Sequence changes in a nanobody against the thioredoxin domain of DsbE from Xylella fastidiosa

The target was the thioredoxin domain of the thiol:disulfide interchange protein DsbE from Xylella fastidiosa. DsbE proteins are thioredoxin-fold enzymes that take part in cytochrome c maturation.

Target sequence: ALLGKPAPNFSLPLLHDPSLQISNTDLAGAPYLLHVWGSWCAACATEQPVLTHFALSKRVRVIGYNWKDRREDALQWLEQLGNPYLAVVSDPEGKTAMDWGVTAAPTTFLIDGRGIVRWHHKGALNQQIIEHKLLPILA

The binder was a nanobody, a single antibody domain that meets its target mainly through three loops, CDR1, CDR2 and CDR3. Residues of both chains are numbered sequentially along the sequences shown, not by an antibody scheme.

Starting nanobody: QVQLQESGGGLVQPGGSLRLSCAASGTTIRRSLLGWYRQAPGKERELVASINPYGKIWYAESVEGRFTISRDNVKNTLYLQMNSLKPEDTAMYYCRDIVRSSWGQGTQVTVSS

Predicted starting complex, target first:
Amino acid sequence: ALLGKPAPNFSLPLLHDPSLQISNTDLAGAPYLLHVWGSWCAACATEQPVLTHFALSKRVRVIGYNWKDRREDALQWLEQLGNPYLAVVSDPEGKTAMDWGVTAAPTTFLIDGRGIVRWHHKGALNQQIIEHKLLPILA
Amino acid sequence: QVQLQESGGGLVQPGGSLRLSCAASGTTIRRSLLGWYRQAPGKERELVASINPYGKIWYAESVEGRFTISRDNVKNTLYLQMNSLKPEDTAMYYCRDIVRSSWGQGTQVTVSS
Repeated sequence: ALLGKPAPNFSLPLLHDPSLQISNTDLAGAPYLLHVWGSWCAACATEQPVLTHFALSKRVRVIGYNWKDRREDALQWLEQLGNPYLAVVSDPEGKTAMDWGVTAAPTTFLIDGRGIVRWHHKGALNQQIIEHKLLPILA
Repeated sequence: QVQLQESGGGLVQPGGSLRLSCAASGTTIRRSLLGWYRQAPGKERELVASINPYGKIWYAESVEGRFTISRDNVKNTLYLQMNSLKPEDTAMYYCRDIVRSSWGQGTQVTVSS
């Protein structure tokens, strides 16, 4: 129910440096994907090659949202599987994700440069979803 | 307090090149997510390039292949190499340390015959 509305506010620590924070308003000025994941999430691991390949295309900034996860586990997961994200924010208790209506991982949102939710996808991305649903909105 | 100072703007003909610099003080940029933004008269400020601490880079489609973002952690300076400039690149260019919400004052780039 967030489609077409301003993204809910967040201000969360960076996974790789918790002394630094980033907010949704800091990300304004160009579109971005917000990709909700966790190291405990089997579907996220399966999705990883598709997401990584898409991130390398640089069609859109991909921002990781590490949800309900331990920092050490999340860092190890990214080291082992690869890190497709420009930045990763951390929400270990999942409290902020409630404002986004997140109930499962993986979940992906597309936010435009003015902070408006343009697309929401529950479940793993695949090449067909990217090509037929996501890319037309980016064009 | 983080302070950012842009330089390197100017007047250039279409097809020309400029290299913008953004000198940072008050903190190291080594661990920051950094960006170059631009704002043309009457338009919203847009992000044109960003770089994270690990060297992962993103460019807006309008500048992809023509602009190169880089940083020098020793000099604490962010750069934007701008090649094949077009009149539509005319704008005030700003650097930003995104994770510290810090902006520079801007440097004007004008592309005109």

Structures and effects alike were computed with a structural model; they are likely, but no experiment has verified them.

In the starting model the nanobody covered a surface built largely from target loops, with short stretches of strand and helix. From CDR1, Arg31 formed a salt bridge with target Asp17, and Leu33 lay against target Leu86. CDR2 supplied Asn52, whose side chain hydrogen-bonded to the backbone of target Leu86, along with Tyr54 near His16, Lys56 near Asn83, Pro84 and Tyr85, and Trp58 over Ala30, Val60 and Arg61. In CDR3, Arg96 and Ser101 both engaged target Asp26, while Ile98, Val99 and Arg100 met a greasy patch that included Leu14, Leu20 and Ile22. Two framework residues also took part: Leu47 paired backbone to backbone with target Gly29, and Glu44 rested on target Arg114.

Each round made one change to the incumbent, the best design so far, and compared the result with it. A change was carried forward only if it was predicted to improve on the incumbent.

1. The first round made the change p.Pro53Ser in CDR2. Pro53 sat within the loop that faced the target but had no steady contact with any target residue. The change was predicted to diminish binding, and the incumbent stayed as it was. Ser53 made no steady contact either, so the contacts do not explain the loss. Proline is more rigid than serine, and a looser loop may have been the cost.

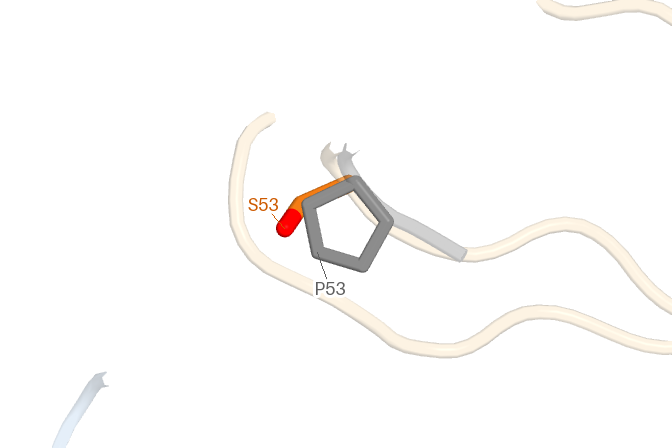
Close-up of p.Pro53Ser, with the old side chain in gray and the new one in orange; no target residue, which would be blue, is close enough to be drawn. These views use one predicted model apiece and draw its polar contacts as dashes; the text follows the consensus of the predictions, so the two can differ.

2. The next change, p.Val99Glu, fell in CDR3. Val99 was a small, greasy residue resting on target Leu14 and Leu20, and glutamate would bring a longer side chain with a negative charge. Predicted affinity was essentially unchanged, so the incumbent was kept. Glu99 still lay against Leu14 and Leu20 and also reached Ile22. That extra contact may have offset the cost of placing a charge among greasy neighbors.

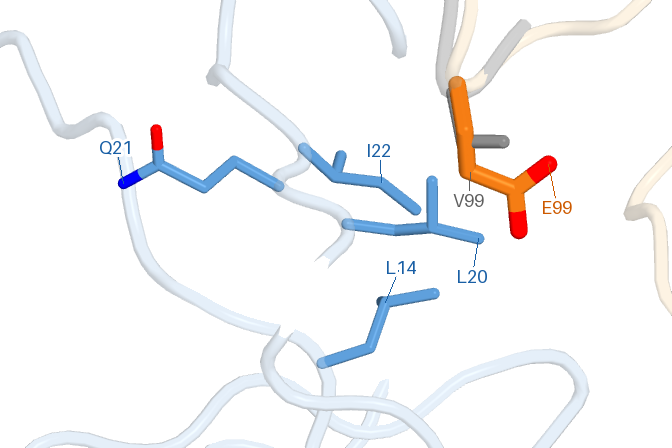
Close-up of p.Val99Glu beside target residues Leu14, Leu20, Gln21 and Ile22.

3. In CDR1, p.Leu34Met exchanged one greasy residue for another that is more flexible. Leu34 had no steady contact with the target, although its neighbor Leu33 did. Even so, predicted affinity decreased sharply, and the change was dropped. Met34 did not touch the target either, but the salt bridge between binder Arg31 and target Asp17 disappeared. The effect was therefore indirect, and whether that one lost bridge accounts for so large a drop is unclear.

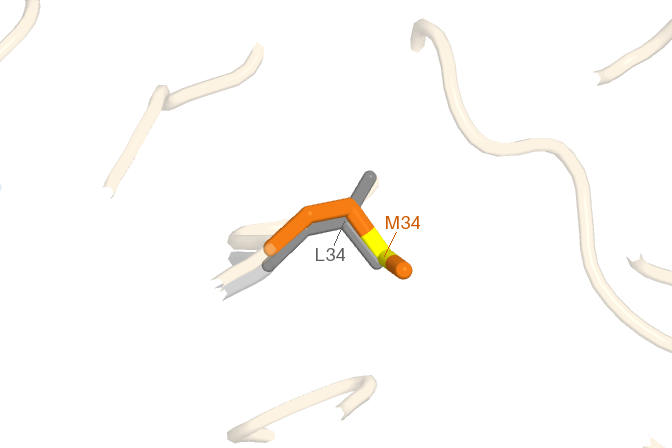
Close-up of p.Leu34Met, with no target residue close enough to be drawn.

4. Round four turned to CDR2 with p.Lys56Pro. The side chain of Lys56 hydrogen-bonded to the backbone of target Asn83 and lay along Pro84 and Tyr85. Proline is predicted to diminish binding greatly here, and the incumbent stood. The model no longer settled on a reliable placement for the nanobody, so no new contacts can be described. A likely reason is that proline has no polar group on its side chain with which to replace the lysine's hydrogen bond.

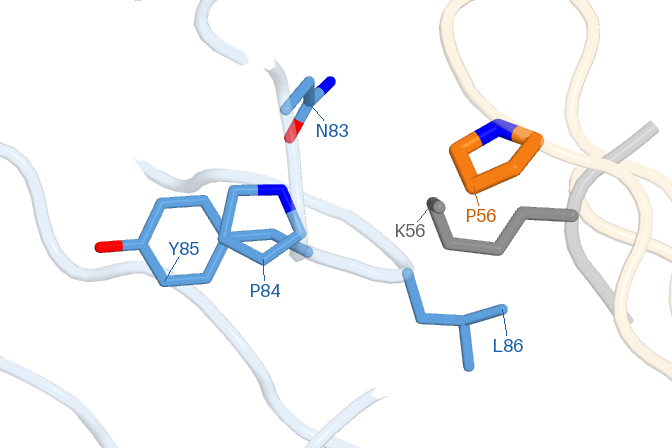
Close-up of p.Lys56Pro beside target residues Asn83, Pro84, Tyr85 and Leu86.

5. The change p.Trp58Tyr, at the far end of CDR2, replaced one aromatic residue with a smaller one. Trp58 covered target Ala30, Val60 and Arg61. A large fall in predicted affinity followed, and tryptophan was retained. The modelled complex lost its well-defined arrangement, which leaves the contacts of Tyr58 uncertain. Tyrosine offers less surface than tryptophan, and that may be too little for this part of the target.

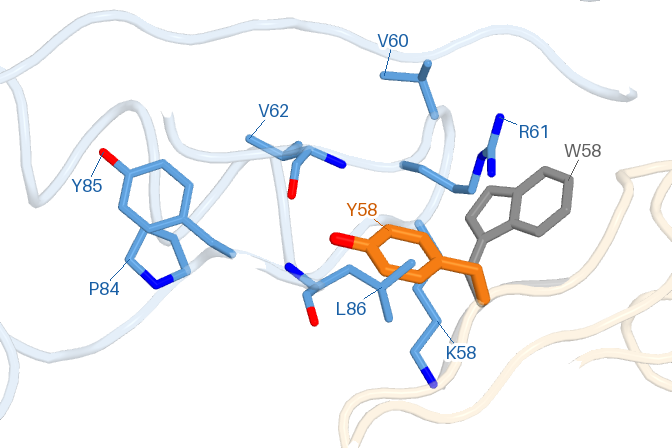
Close-up of p.Trp58Tyr, with the variant laid onto the earlier design's pose, near target residues Lys58, Val60, Arg61 and Tyr85.

6. With p.Ile98Leu in CDR3, the side chain kept its size and greasy character and changed only in how it branched. Ile98 had rested on target Ile22 and Asp26. The change was predicted to diminish binding severely, so it was not carried forward. Leu98 made only slight contact with the same two residues. Nearby, Trp58 lost its contact with target Val60, and Arg96 lost its hydrogen bond to the backbone of Asp26. Since size and greasiness hardly differed, the shape of the side chain probably mattered.

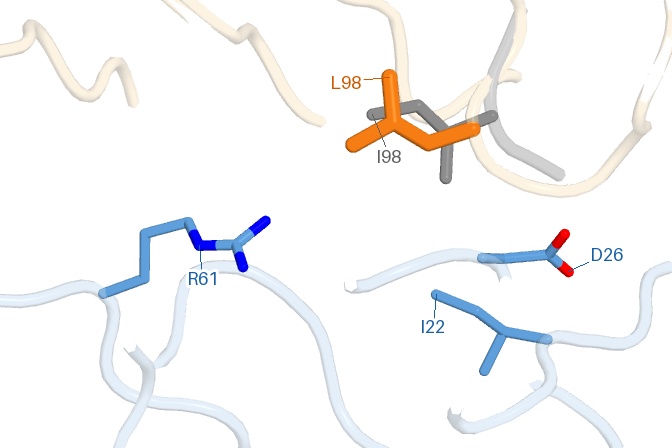
Close-up of p.Ile98Leu beside target residues Ile22, Asp26 and Arg61.

7. Round seven introduced p.Arg96Asn at the start of CDR3. Arg96 held target Asp26 in two ways, through a salt bridge and through a hydrogen bond to its backbone. Asparagine is polar but shorter, and it carries no charge. Predicted affinity dropped steeply, and the incumbent kept its arginine. No dependable arrangement of the complex emerged from the model. The probable reason is that a neutral side chain cannot form a salt bridge with an aspartate.

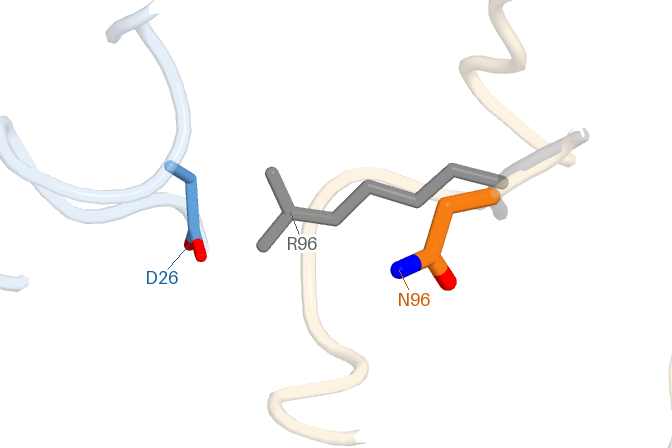
Close-up of p.Arg96Asn, with the variant laid onto the earlier design's pose, near target Asp26.

8. The change p.Ile57Phe put an aromatic ring in CDR2, between Lys56 and Trp58. Ile57 had made only a glancing contact with target Lys58. This change was predicted to boost binding, and the design carrying Phe57 became the new incumbent. Phe57 lay against Lys58, and its backbone formed a hydrogen bond to the same residue. The broader, flat side chain probably gave the long lysine more surface to rest on.

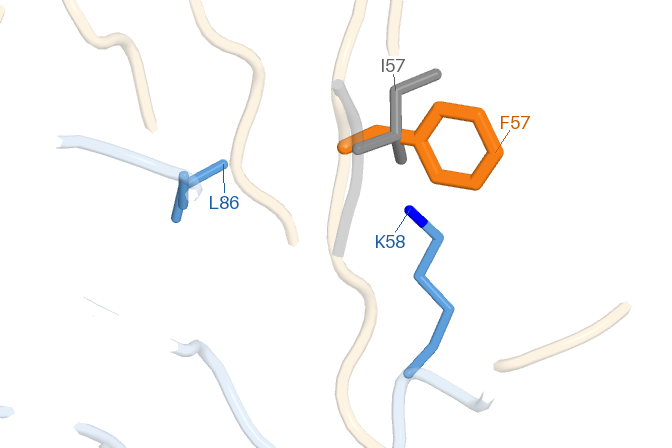
Close-up of p.Ile57Phe beside target residues Lys58 and Leu86.

9. Starting from the Phe57 design, p.Tyr54Asp replaced a large aromatic residue near the tip of CDR2 with a small, negatively charged one. By then Tyr54 only grazed target His16. Predicted affinity increased, and Asp54 joined Phe57 in the incumbent. Asp54 came no more than lightly near target Asn83, and Lys56 gave up its contact with Tyr85. These contacts do not explain the gain, though they do suggest that little was lost with the tyrosine.

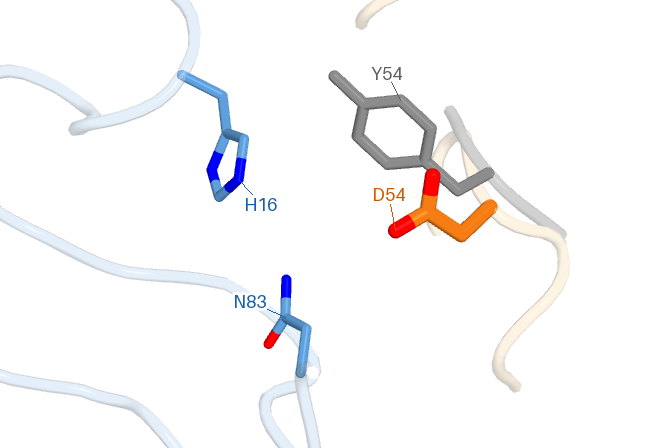
Close-up of p.Tyr54Asp beside target residues His16 and Asn83.

10. The tenth round tested p.Arg31Lys in CDR1, which exchanged one positively charged residue for another. Arg31 formed a salt bridge with target Asp17. Predicted binding was about the same as before, and the arginine was kept. Lys31 made only light contact with Asp17 and Leu20, and the salt bridge was gone. Keeping a positive charge near the aspartate may have been enough. The result also makes it doubtful that losing this bridge alone caused the steep decline seen with Met34.

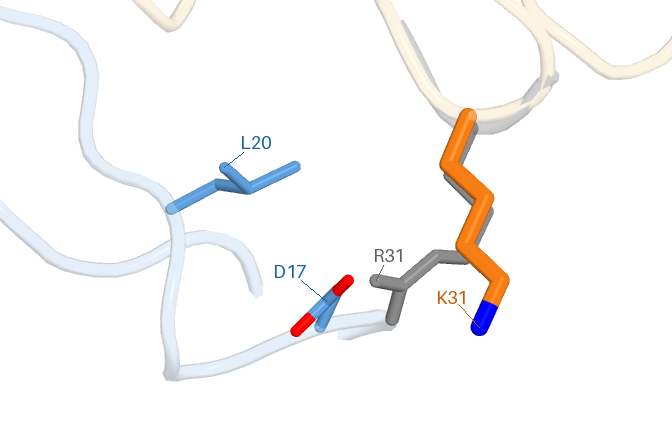
Close-up of p.Arg31Lys beside target residues Asp17 and Leu20.

11. Position 58 in CDR2 was revisited with p.Trp58Ser, which took away the aromatic ring altogether. In the incumbent, Trp58 still covered target Ala30, Val60 and Arg61. The change was predicted to diminish binding by a wide margin and was set aside. The model could not place the complex with confidence. Serine is small and polar, so it probably left much of this surface uncovered.

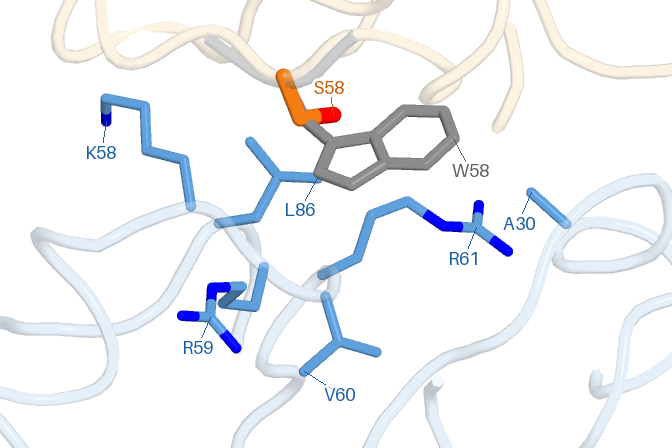
Close-up of p.Trp58Ser, with the variant laid onto the earlier design's pose, near target residues Ala30, Val60, Arg61 and Leu86.

12. At the front of CDR2, p.Asn52Lys exchanged a compact polar residue for a long, positively charged one. The side chain of Asn52 hydrogen-bonded to the backbone of target Leu86 and also rested on that residue. Predicted affinity fell heavily, and asparagine remained. Again the model gave no trustworthy position for the nanobody. The longer, charged side chain may fit poorly in a place where a short polar one had met a greasy leucine.

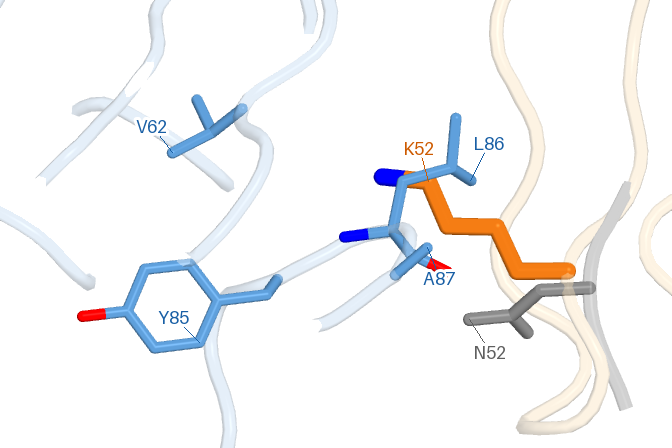
Close-up of p.Asn52Lys, with the variant laid onto the earlier design's pose, near target residues Val62, Tyr85, Leu86 and Ala87.

13. The CDR3 change p.Val99Ile lengthened a greasy side chain by one carbon. In the incumbent, Val99 rested on target Leu14, Leu20 and Ile22. Binding was predicted to weaken greatly, so valine stayed. Ile99 kept Leu14 and Leu20 but lost Ile22. That loss may have contributed, but it is only a partial explanation, because the starting design had also lacked this contact. Nor can size alone be blamed, since the longer glutamate had been tolerated here in the starting design.

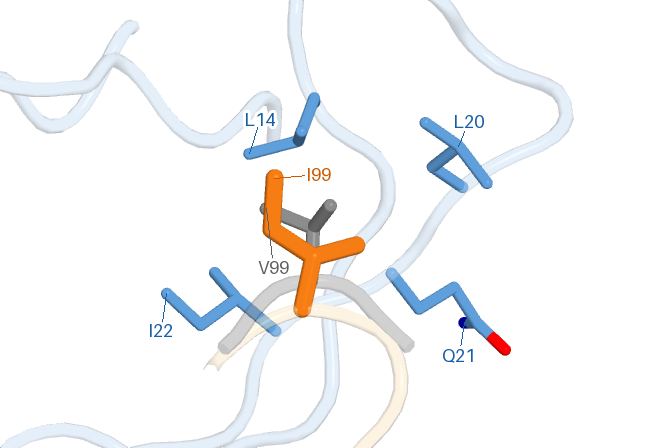
Close-up of p.Val99Ile beside target residues Leu14, Leu20, Gln21 and Ile22.

14. With p.Lys56Glu, the charge at this CDR2 position was reversed. Lys56 hydrogen-bonded to the backbone of target Asn83 and lay against Pro84. The change was predicted to diminish binding, though less drastically than proline had, and lysine was retained. Glu56 formed a salt bridge with target Lys58, as opposite charges would allow, but gave up both earlier contacts. The new bridge apparently did not make up for them.

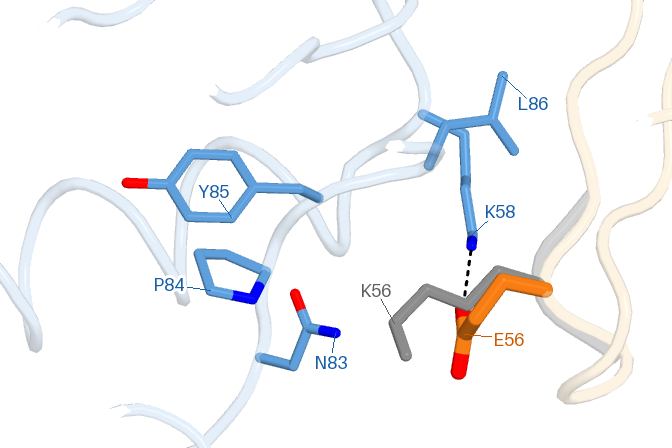
Close-up of p.Lys56Glu beside target residues Lys58, Asn83, Pro84 and Tyr85.

15. The change p.Trp58Tyr was then repeated in CDR2, this time with Phe57 and Asp54 in place. Trp58 had the same three target neighbors as before, Ala30, Val60 and Arg61. Predicted affinity decreased, less severely than in the starting design, and the incumbent was unchanged. Tyr58 now kept all three neighbors, but the backbone hydrogen bond from Phe57 to target Lys58 was lost. The smaller ring probably covered the surface less fully.

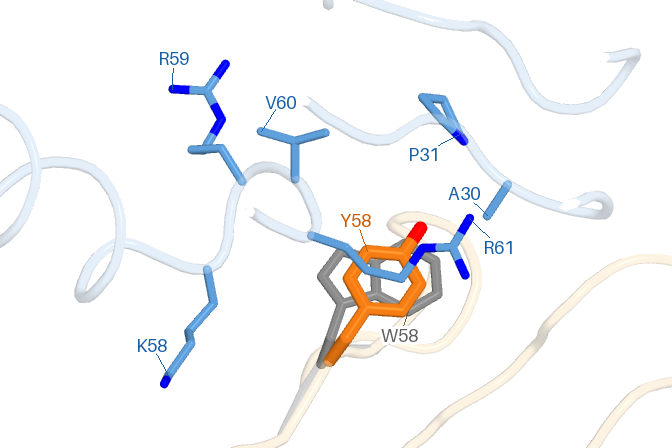
Close-up of p.Trp58Tyr beside target residues Ala30, Lys58, Val60 and Arg61.

16. In CDR1, p.Leu33Val shortened a greasy side chain that lay against target Leu86. The shorter residue was predicted to diminish binding strongly, and leucine was kept. Val33 still touched Leu86, so the list of contacts alone does not show what went wrong. One plausible reason is that valine, being smaller, buried less greasy surface against the target leucine.

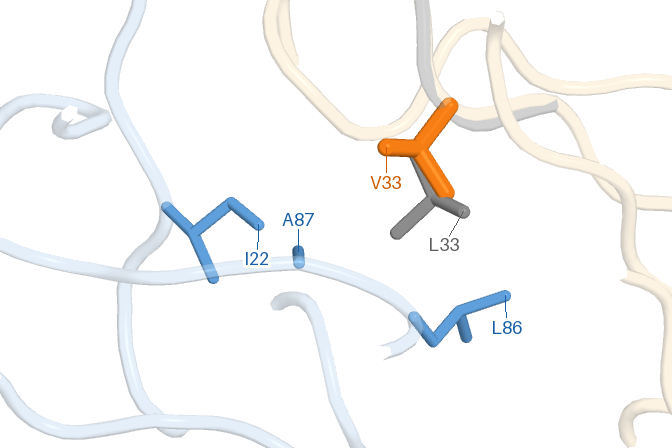
Close-up of p.Leu33Val beside target residues Ile22, Leu86 and Ala87.

17. The CDR3 change p.Arg96Asn was also tried again, now in the improved design. Arg96 still made both its salt bridge and its backbone hydrogen bond to target Asp26. The outcome matched the earlier one: a large predicted loss of affinity, with arginine retained. Once more the model found no convincing placement. Phe57 and Asp54 evidently did not compensate for the missing charge opposite the aspartate.

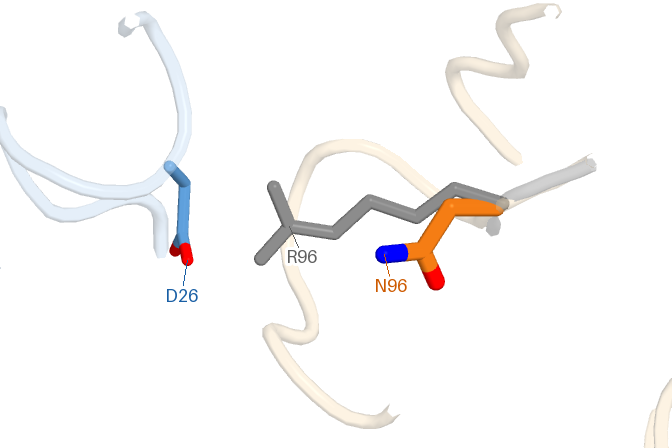
Close-up of p.Arg96Asn in the later design, near target Asp26.

18. Further along CDR3, p.Arg100Tyr replaced a long, positively charged side chain with an aromatic one. Arg100 had rested on target Leu20. Predicted affinity decreased markedly, and the change was not adopted. Tyr100 touched the same leucine, so the contacts do not account for the result. The change removed a positive charge, but no acidic partner on the target was seen for it, and the cause remains open.

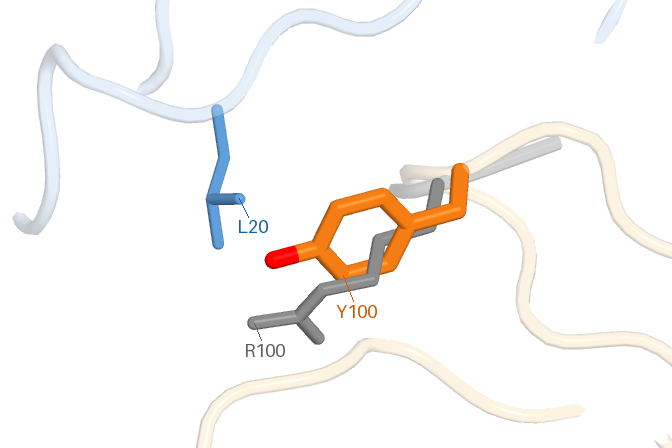
Close-up of p.Arg100Tyr beside target Leu20.

The best design overall was therefore the starting nanobody with two changes, p.Ile57Phe and p.Tyr54Asp. Its predicted affinity was far higher than that of the starting design, and its interface was modelled with confidence. Besides the contacts of Phe57, the final model showed a salt bridge between framework Glu44 and target Arg114, and Val99 reached Ile22 as well as Leu14 and Leu20.

Final nanobody: QVQLQESGGGLVQPGGSLRLSCAASGTTIRRSLLGWYRQAPGKERELVASINPDGKFWYAESVEGRFTISRDNVKNTLYLQMNSLKPEDTAMYYCRDIVRSSWGQGTQVTVSS

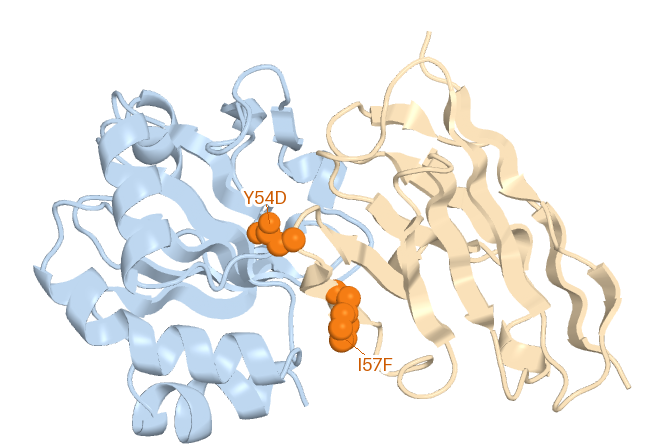
The whole final complex, with the target in pale blue, the binder in pale orange, and the side chains that differ from the start shown as orange spheres.

For this target, the predictions favor a binder that keeps a few demanding contacts and makes its improvements around them. Position 96 needs a positive charge opposite target Asp26, and asparagine failed there in both designs. Position 58 needs a large aromatic side chain over Ala30, Val60 and Arg61. Tryptophan was favored over tyrosine, and serine also fared far worse than tryptophan. At position 56, lysine suits the edge formed by Asn83 and Pro84, whereas proline and glutamate both gave up its hydrogen bond.

Around target Leu86, the predictions favor leucine at position 33 and a compact, hydrogen-bonding asparagine at position 52. In CDR3, isoleucine at position 98 was preferred to leucine, so side-chain shape appears to matter as well as greasiness. Position 99 is harder to summarize: valine served well, glutamate was tolerated in the starting design, and isoleucine was not tolerated in the later one. Arginine at position 100 is best kept, although the reason is unclear.

The clearest opportunity lay at position 57, where an aromatic side chain can rest on target Lys58. Aspartate at position 54 was also favored, without a clear explanation from its contacts. Position 31 was more forgiving, accepting either arginine or lysine near Asp17. Finally, residues that do not touch the target should not be assumed free to vary, since changes at Pro53 and Leu34 were both predicted to cost affinity.